# Refining a nanobody against ribosomal protein uL24

The target was uL24, a protein of the large ribosomal subunit, from Leptospiraceae; the sequence used may represent one domain of it. The site lay across several beta strands and nearby loops, where hydrophobic side chains sat among charged and polar ones.

Target sequence: MAQMEYSKYRRTRLKVGDEVIVVAGKEKGKRGQIMFIDKNKDRVVVQGINRQKRFQRPTQENPQGGVMEVEGTIHISNVMFYDAKSKSGMRVGYRVNPDGSKIRVGRKAGEEKELKEKAEK

Starting nanobody: QVQLVESGGGLVRPGGSLRLSCAASGSNLILYQMGWYRQAPGKQRELVARISPVGTEKYADSVKGRFTISRDNAKNAVYLQMNSLKPEDTAVYYCNAIQYIPEMEEYWGQGTQVTVSS

Structure prediction before any mutation:
């Protein structure tokens, strides 16, 4: 809910928790929820997307080290909000009501659909 | 700085159950991806289960249907319910916390031993 004032960029109209679909690159067509948004770099971390191996250096606590997989960041322009009912990506925007309040909307092919806020938050 | 402490490990017969707990201090975990990894002697550490800040769970294929990860942000804790345990589940189990932004930071607990043996 409170994160909308925080954004300075239109592409950050996506929120943590939104389901998104990757629209470019080798991950194209994959879906997942946004876990983190870096508004300074216009990058996001999406669950299950851009998985990378990280090699754990040996330490006193873990002398054998190891390998783990974590998501890397992807640029926010490479994802779109995914609407499960229509099974397609949508551009996210706002509609300003007559009383001055804003509601988040998804837009596709000239149609507009109200997006119910979750987190909001 | 986040400090993670696992508990709940022990010896159990095949088919038994254990519930692991991971308590955190030093920071609120609400924005962290939390996970459980395990490492058997001579093997690499492997993911068992993880849960994102928004509650999305992922499991290793070998534990799907048997293990359940959960988080309790009010108690600053993460749990792993392990059912239908098998000898191949024997390992040290580690709790893990990852914060991706602004730079990726990861924190590990000291581990708790789980032994499944008749």

All structures and binding outcomes described here were computed predictions, not measurements. Residues are numbered sequentially along each chain, not by an antibody scheme. Target residues are always labelled as such, and all others belong to the binder. Each step changed the current lead, the best design up to that point, beginning with the starting nanobody.

## Step 1: V54L

V54L left the nanobody a weaker predicted binder. In CDR2, V54 had rested against target V16 and G17, whereas the leucine variant could not be placed reliably on the target. There may have been too little room for a longer side chain. Valine was retained.

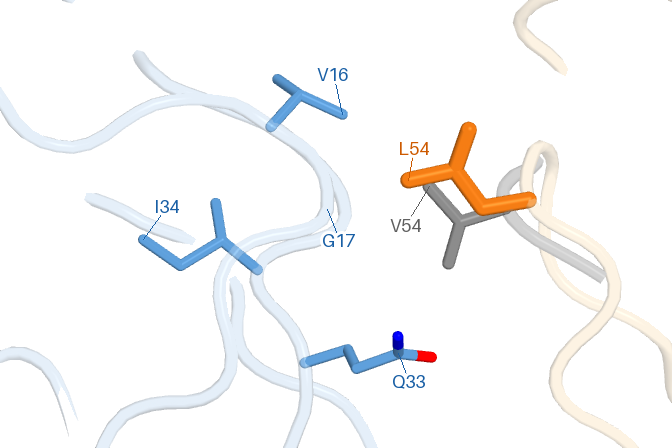
V54L overlaid on the earlier pose near target V16 and G17, with the old side chain gray, the new one orange and target residues blue. Dashes in these pictures mark polar contacts in a single prediction; the text follows the consensus of the predictions, so the two can differ.

## Step 2: K58E

The K58E variant was expected to bind far more tightly than the current lead, and it took over that role. K58 in CDR2 had held a positive charge near target R51, and glutamate turned that likely repulsion into a salt bridge. The benefit apparently outweighed having E58 near the negative charge of target E71.

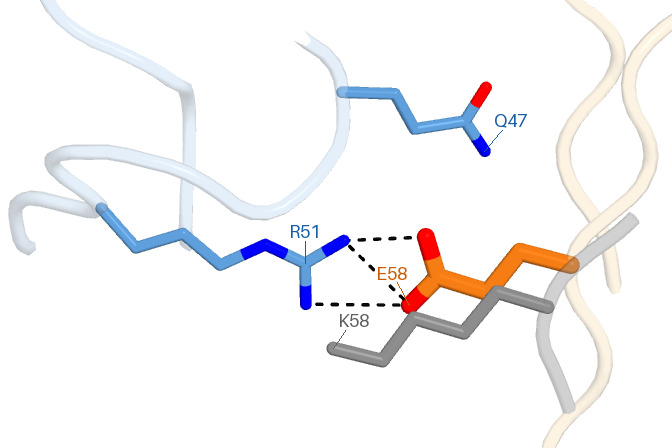
K58E beside target Q47 and R51.

## Step 3: R50A

R50A was evaluated next, and the result was a far looser predicted binder. R50 in CDR2 had formed a salt bridge with target E71, despite lying near the like charge of target R51. With alanine, no dependable pose emerged. The salt bridge and arginine's reach probably mattered more than the repulsion, and R50 stayed.

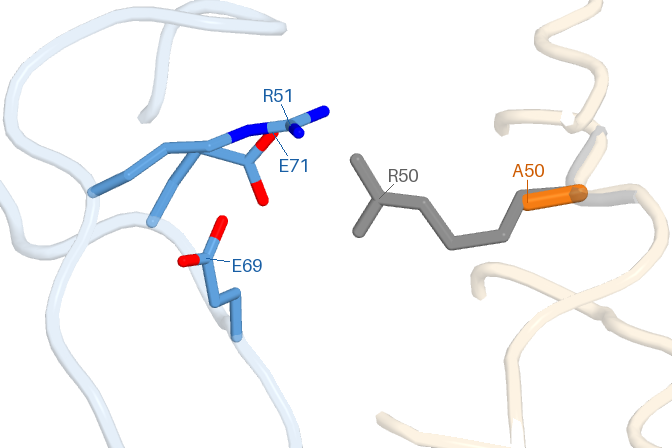
R50A overlaid on the earlier pose, with target R51, E69 and E71.

## Step 4: Y32F/Y100G

When Y32F/Y100G was introduced, the modelled complex was far weaker, and the pair was discarded. Y32 in CDR1 had only grazed target F36. Y100 in CDR3 had lain against target M35, F36, V45, V70 and E71, hydrogen bonding to both the side chain and backbone of that glutamate. The variant had no reliable pose. Losing this central ring was a plausible cause, although neither change was tested alone.

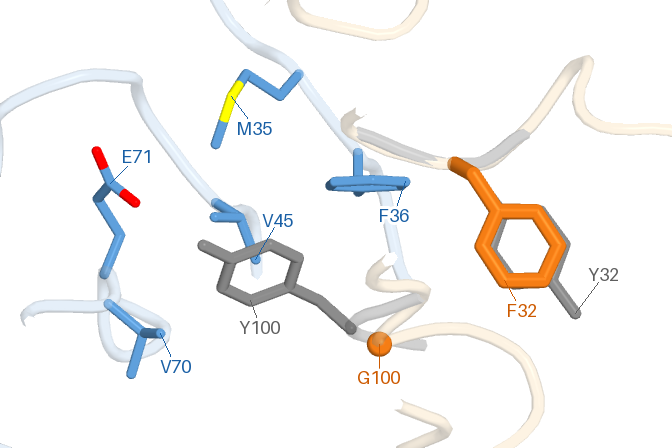
Y32F/Y100G overlaid on the earlier pose, with target M35, F36, V45, V70 and E71.

## Step 5: L31F

L31F left the nanobody about as good a binder in the prediction. Leucine and phenylalanine at this CDR1 position both merely brushed target F36, so the larger ring appeared to find nothing more to grip. The current lead kept leucine.

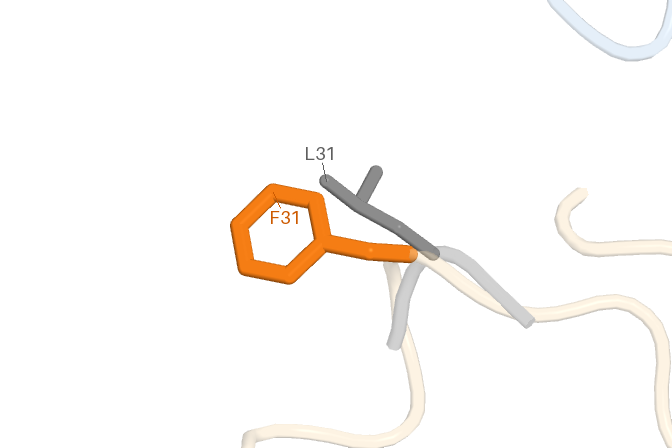
L31F, with no target residue close enough to draw.

## Step 6: E103G

The E103G variant was predicted to bind less tightly than the current lead and was dropped. Glycine removed a CDR3 salt bridge to target K41. Elsewhere, Q33 lost contact with target M35, P53 left target F36, and Y100 lost its hydrogen bond to the target backbone. New contacts from R50 and V54 apparently did not compensate, and glycine may also have loosened the loop.

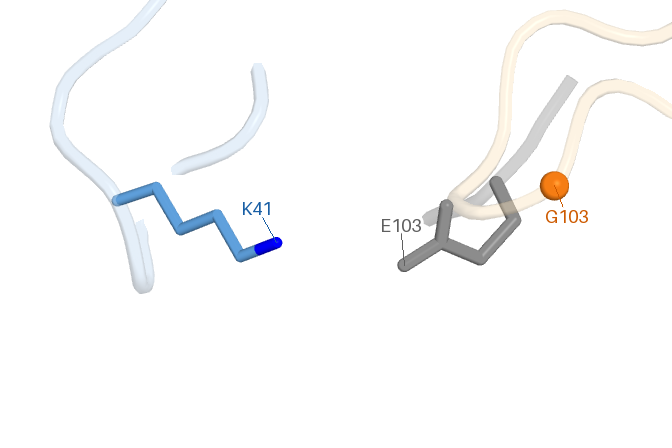
E103G beside target K41.

## Step 7: Q33E/V54T

Evaluating Q33E/V54T gave a far looser predicted binder with no trustworthy pose, and neither change was kept. Binder Q33 in CDR1 had leaned on target M35, and V54 on target V16 and G17. Both replacements brought more polar groups toward nonpolar partners, a possible mismatch, but their effects could not be separated.

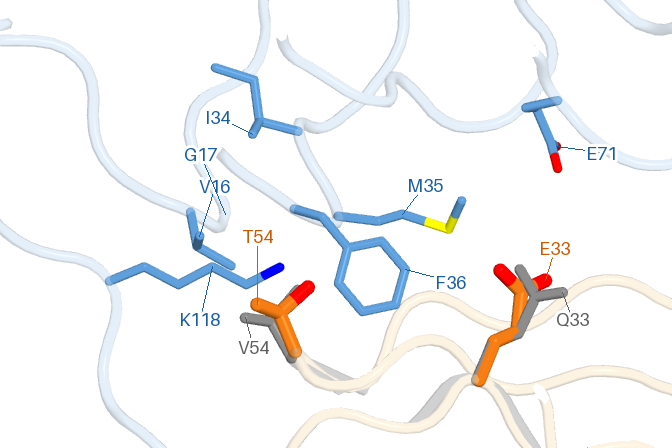
Q33E/V54T overlaid on the earlier pose, with target residues including V16, G17, M35 and F36.

## Step 8: Y32M/R50K

With Y32M/R50K introduced, the computed complex was weaker, so the current lead stood. M32 made no lasting contact. K50 hydrogen bonded to the backbone of target E69 and remained near target R51, but lacked arginine's salt bridge to target E71. Y100 also lost contacts with target V70 and E71. Positive charge alone may not have sufficed at position 50, though Y32M could have contributed.

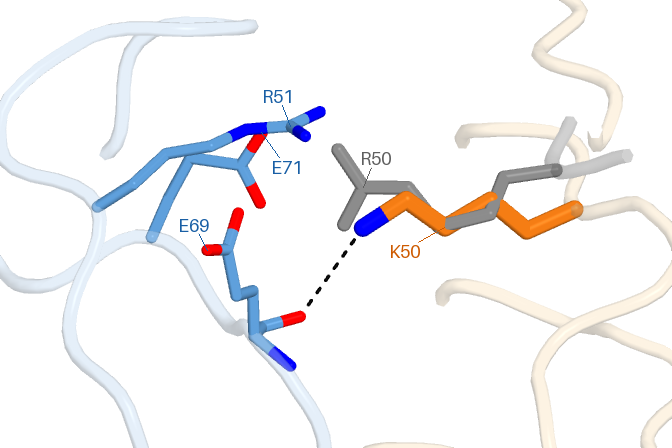
R50K beside target R51, E69 and E71.

## Step 9: I98T

I98T left the nanobody a weaker predicted binder and was rejected. I98 in CDR3 had lightly touched target F36, M68 and V70. Threonine reached only the first, and Y100 lost its hydrogen bond to the backbone of target E71. Even a lightly engaged hydrophobic residue may have helped to position its neighbours.

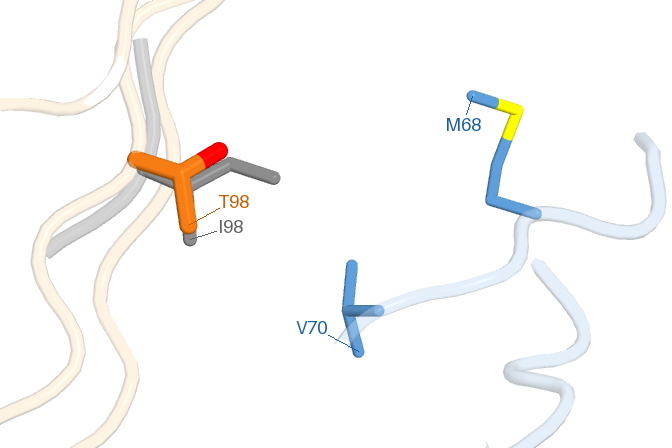
I98T beside target M68 and V70.

## Step 10: Y32R/S52Y

The Y32R/S52Y variant was expected to bind less tightly and was set aside. R32 still skimmed target F36. In CDR2, Y52 kept serine's contact with target M35, reached target Q47 and hydrogen bonded to target R51 and E71. Despite further gains elsewhere, Q33 lost target M35 and Y100 lost target V70. The added contacts perhaps came at the expense of more useful packing.

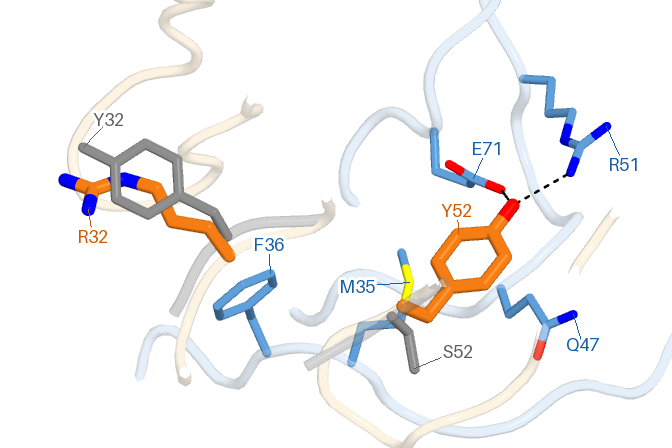
Y32R/S52Y with target M35, F36, Q47, R51 and E71.

## Step 11: I101F

The change under evaluation was I101F, and it produced a looser predicted binder. I101 in CDR3 had contacted target F36, D38 and V45. Phenylalanine added target I37 and T73, but Y100 lost contact with target V70. The bulkier ring may have shifted its neighbour, and isoleucine was retained.

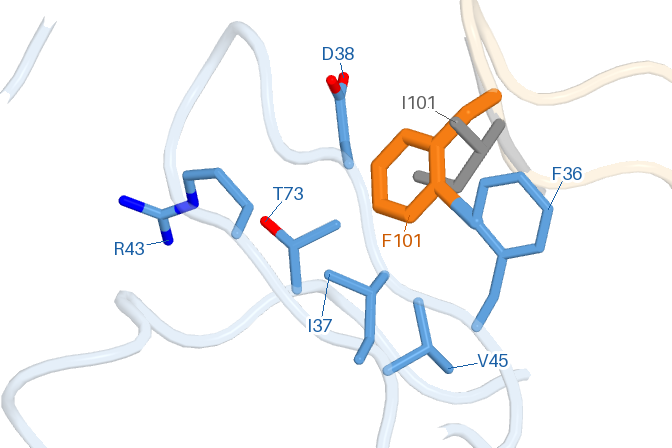
I101F among target residues including F36, I37, D38, V45 and T73.

## Step 12: E105L

When E105L was introduced, the modelled complex was tighter, and this variant became the current lead. Neither side chain at this CDR3 position touched the target consistently, so the contacts did not explain the gain. An effect on loop shape or overall charge was possible.

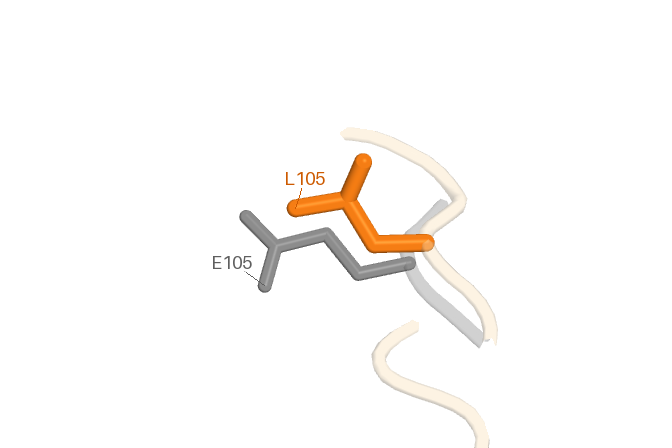
E105L, with no target residue near enough to show.

## Step 13: Y32N

Y32N left the nanobody a far weaker predicted binder, and tyrosine stayed. Asparagine gave up only a glancing contact with target F36. However, Y100 lost its packing against target E71 and I101 left target D38 and V45, while I98 gained target V70. This suggested that the ring of Y32 supported CDR3.

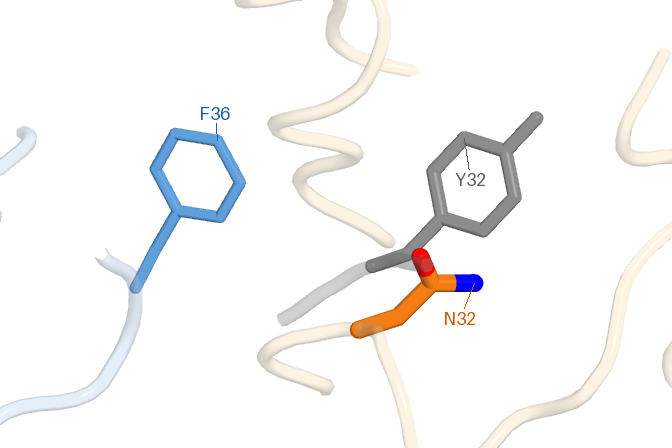
Y32N beside target F36.

## Step 14: V54A/E106F

The V54A/E106F variant was predicted to bind more tightly and became the current lead. A54 kept only faint contact with target V16 and G17. In CDR3, E106 had made a salt bridge to target R54 and a hydrogen bond to target Q56; F106 instead lay against target Q56, M68 and V70. Framework residues R45 and W108 gained hydrogen bonds to target N62 and Q56, respectively, while Q39 lost its bond to target N62 and Y100 its bond to the target backbone. Covering the hydrophobic patch plausibly helped, but neither change was isolated.

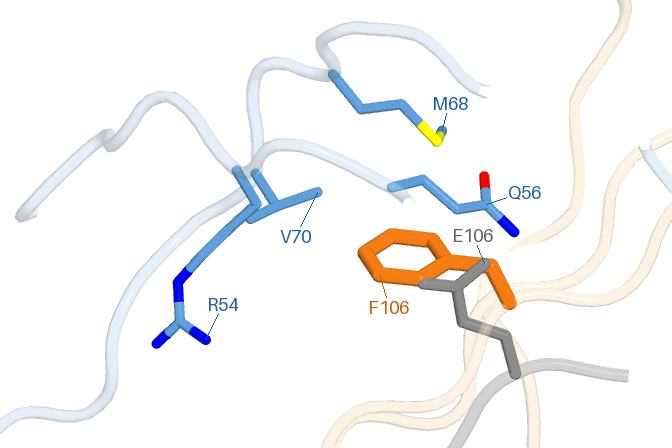
E106F with target R54, Q56, M68 and V70.

## Step 15: S52K

S52K was evaluated and gave a looser predicted binder, so serine remained. Residue 52 moved from target M35 to target Q47, E58 lost its salt bridge to target R51, and T56 no longer packed against target Q33. The long, positive side chain probably disturbed this polar network.

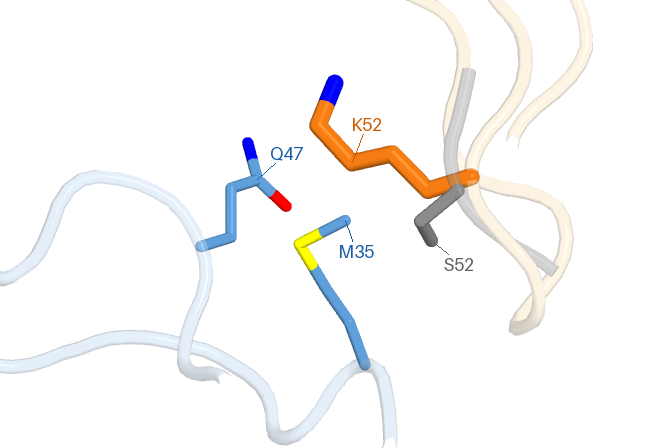
S52K beside target M35 and Q47.

## Step 16: Y100F/P102L

Introducing Y100F/P102L made the predicted complex far weaker, with no reliable pose, and the pair was dropped. Phenylalanine kept the ring but lacked the hydroxyl that could hydrogen bond to target E71. P102 had only brushed target D38 and K41, yet its rigidity may have shaped CDR3. Either loss could have been responsible.

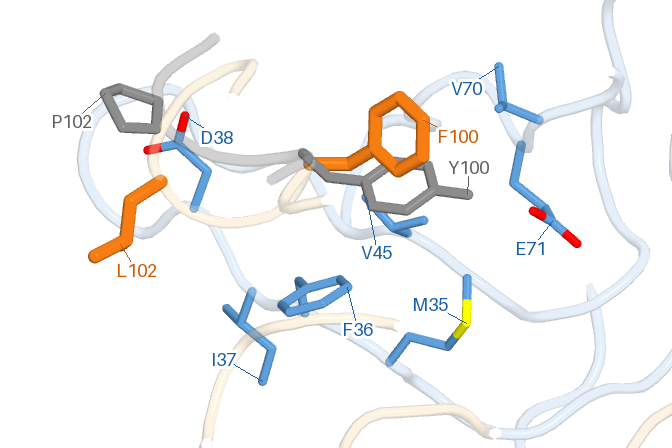
Y100F/P102L overlaid on the earlier pose, with target residues including F36, D38 and E71.

## Step 17: Y100E/I101V

Y100E/I101V left the nanobody a far weaker predicted binder that could not be positioned with confidence, and it was rejected. Glutamate put a negative charge where tyrosine had met hydrophobic residues and target E71, a likely mismatch with both. Valine also shortened the side chain that had reached target D38 and V45, so the cause may have been shared.

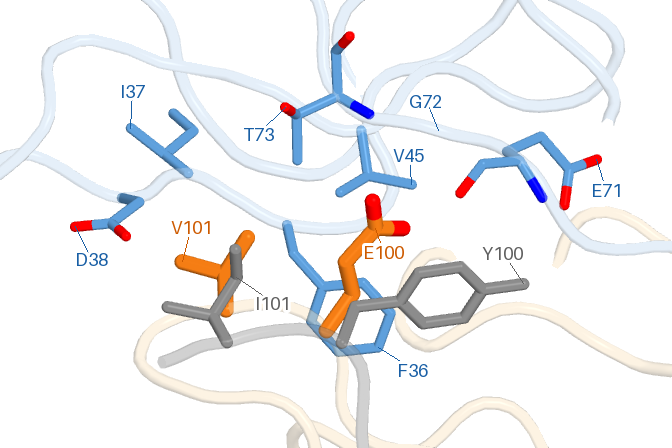
Y100E/I101V overlaid on the earlier pose, with target residues including F36, D38, V45 and E71.

## Step 18: S52N/N96K

The S52N/N96K variant was expected to bind far less tightly and was not adopted. N52 kept target M35 and added hydrogen bonds to target Q33 and Q47. In CDR3, K96 pressed against target M68, which asparagine had hardly reached. Meanwhile, R45 and R50 lost hydrogen bonds to target N62 and the backbone of target E69, respectively. A charge beside methionine or crowding in CDR2 might have accounted for the decline.

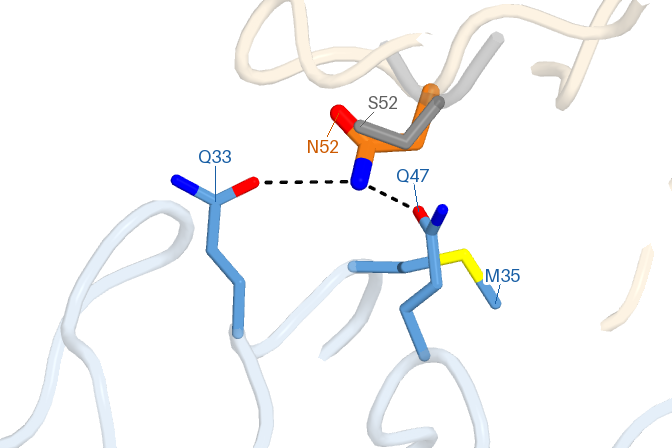
S52N beside target Q33, M35 and Q47.

## The resulting design

The best design came from step 14 and carried V54A/K58E/E105L/E106F. It was predicted to bind far better than the starting nanobody, with moderate confidence in the modelled interface.

Final sequence: QVQLVESGGGLVRPGGSLRLSCAASGSNLILYQMGWYRQAPGKQRELVARISPAGTEEYADSVKGRFTISRDNAKNAVYLQMNSLKPEDTAVYYCNAIQYIPEMLFYWGQGTQVTVSS

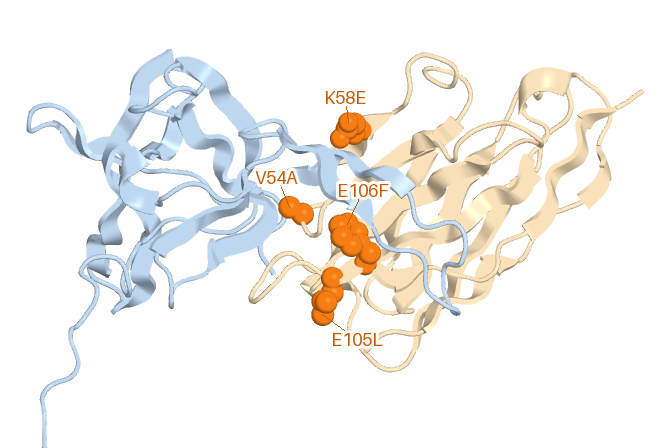
The final complex, with the target pale blue, the binder pale orange and side chains that differ from the start as orange spheres.

## What this target wanted

The predictions favored hydrophobic coverage of the target's strands. Y100 sat at the centre, against target M35, F36, V45 and V70, with a hydrogen bond to target E71. Isoleucine was preferred to threonine at 98 and to phenylalanine at 101. Aromatic F106, introduced together with a small A54, joined framework Y37 and W108 around target M68.

Beside this patch, the predictions favored complementary charges: arginine at 50 for target E71, glutamate at 58 for target R51, and glutamate at 103 for target K41. They also favored tyrosine at 32 and leucine at 105, despite little or no direct contact.

The changes to avoid were those that removed these salt bridges, enlarged residue 52 or 54, or replaced Y32 or Y100, although several were seen only in pairs. Extra contacts tended to bring no predicted benefit when they came with disturbed packing around Y100 or lost polar contacts in CDR2.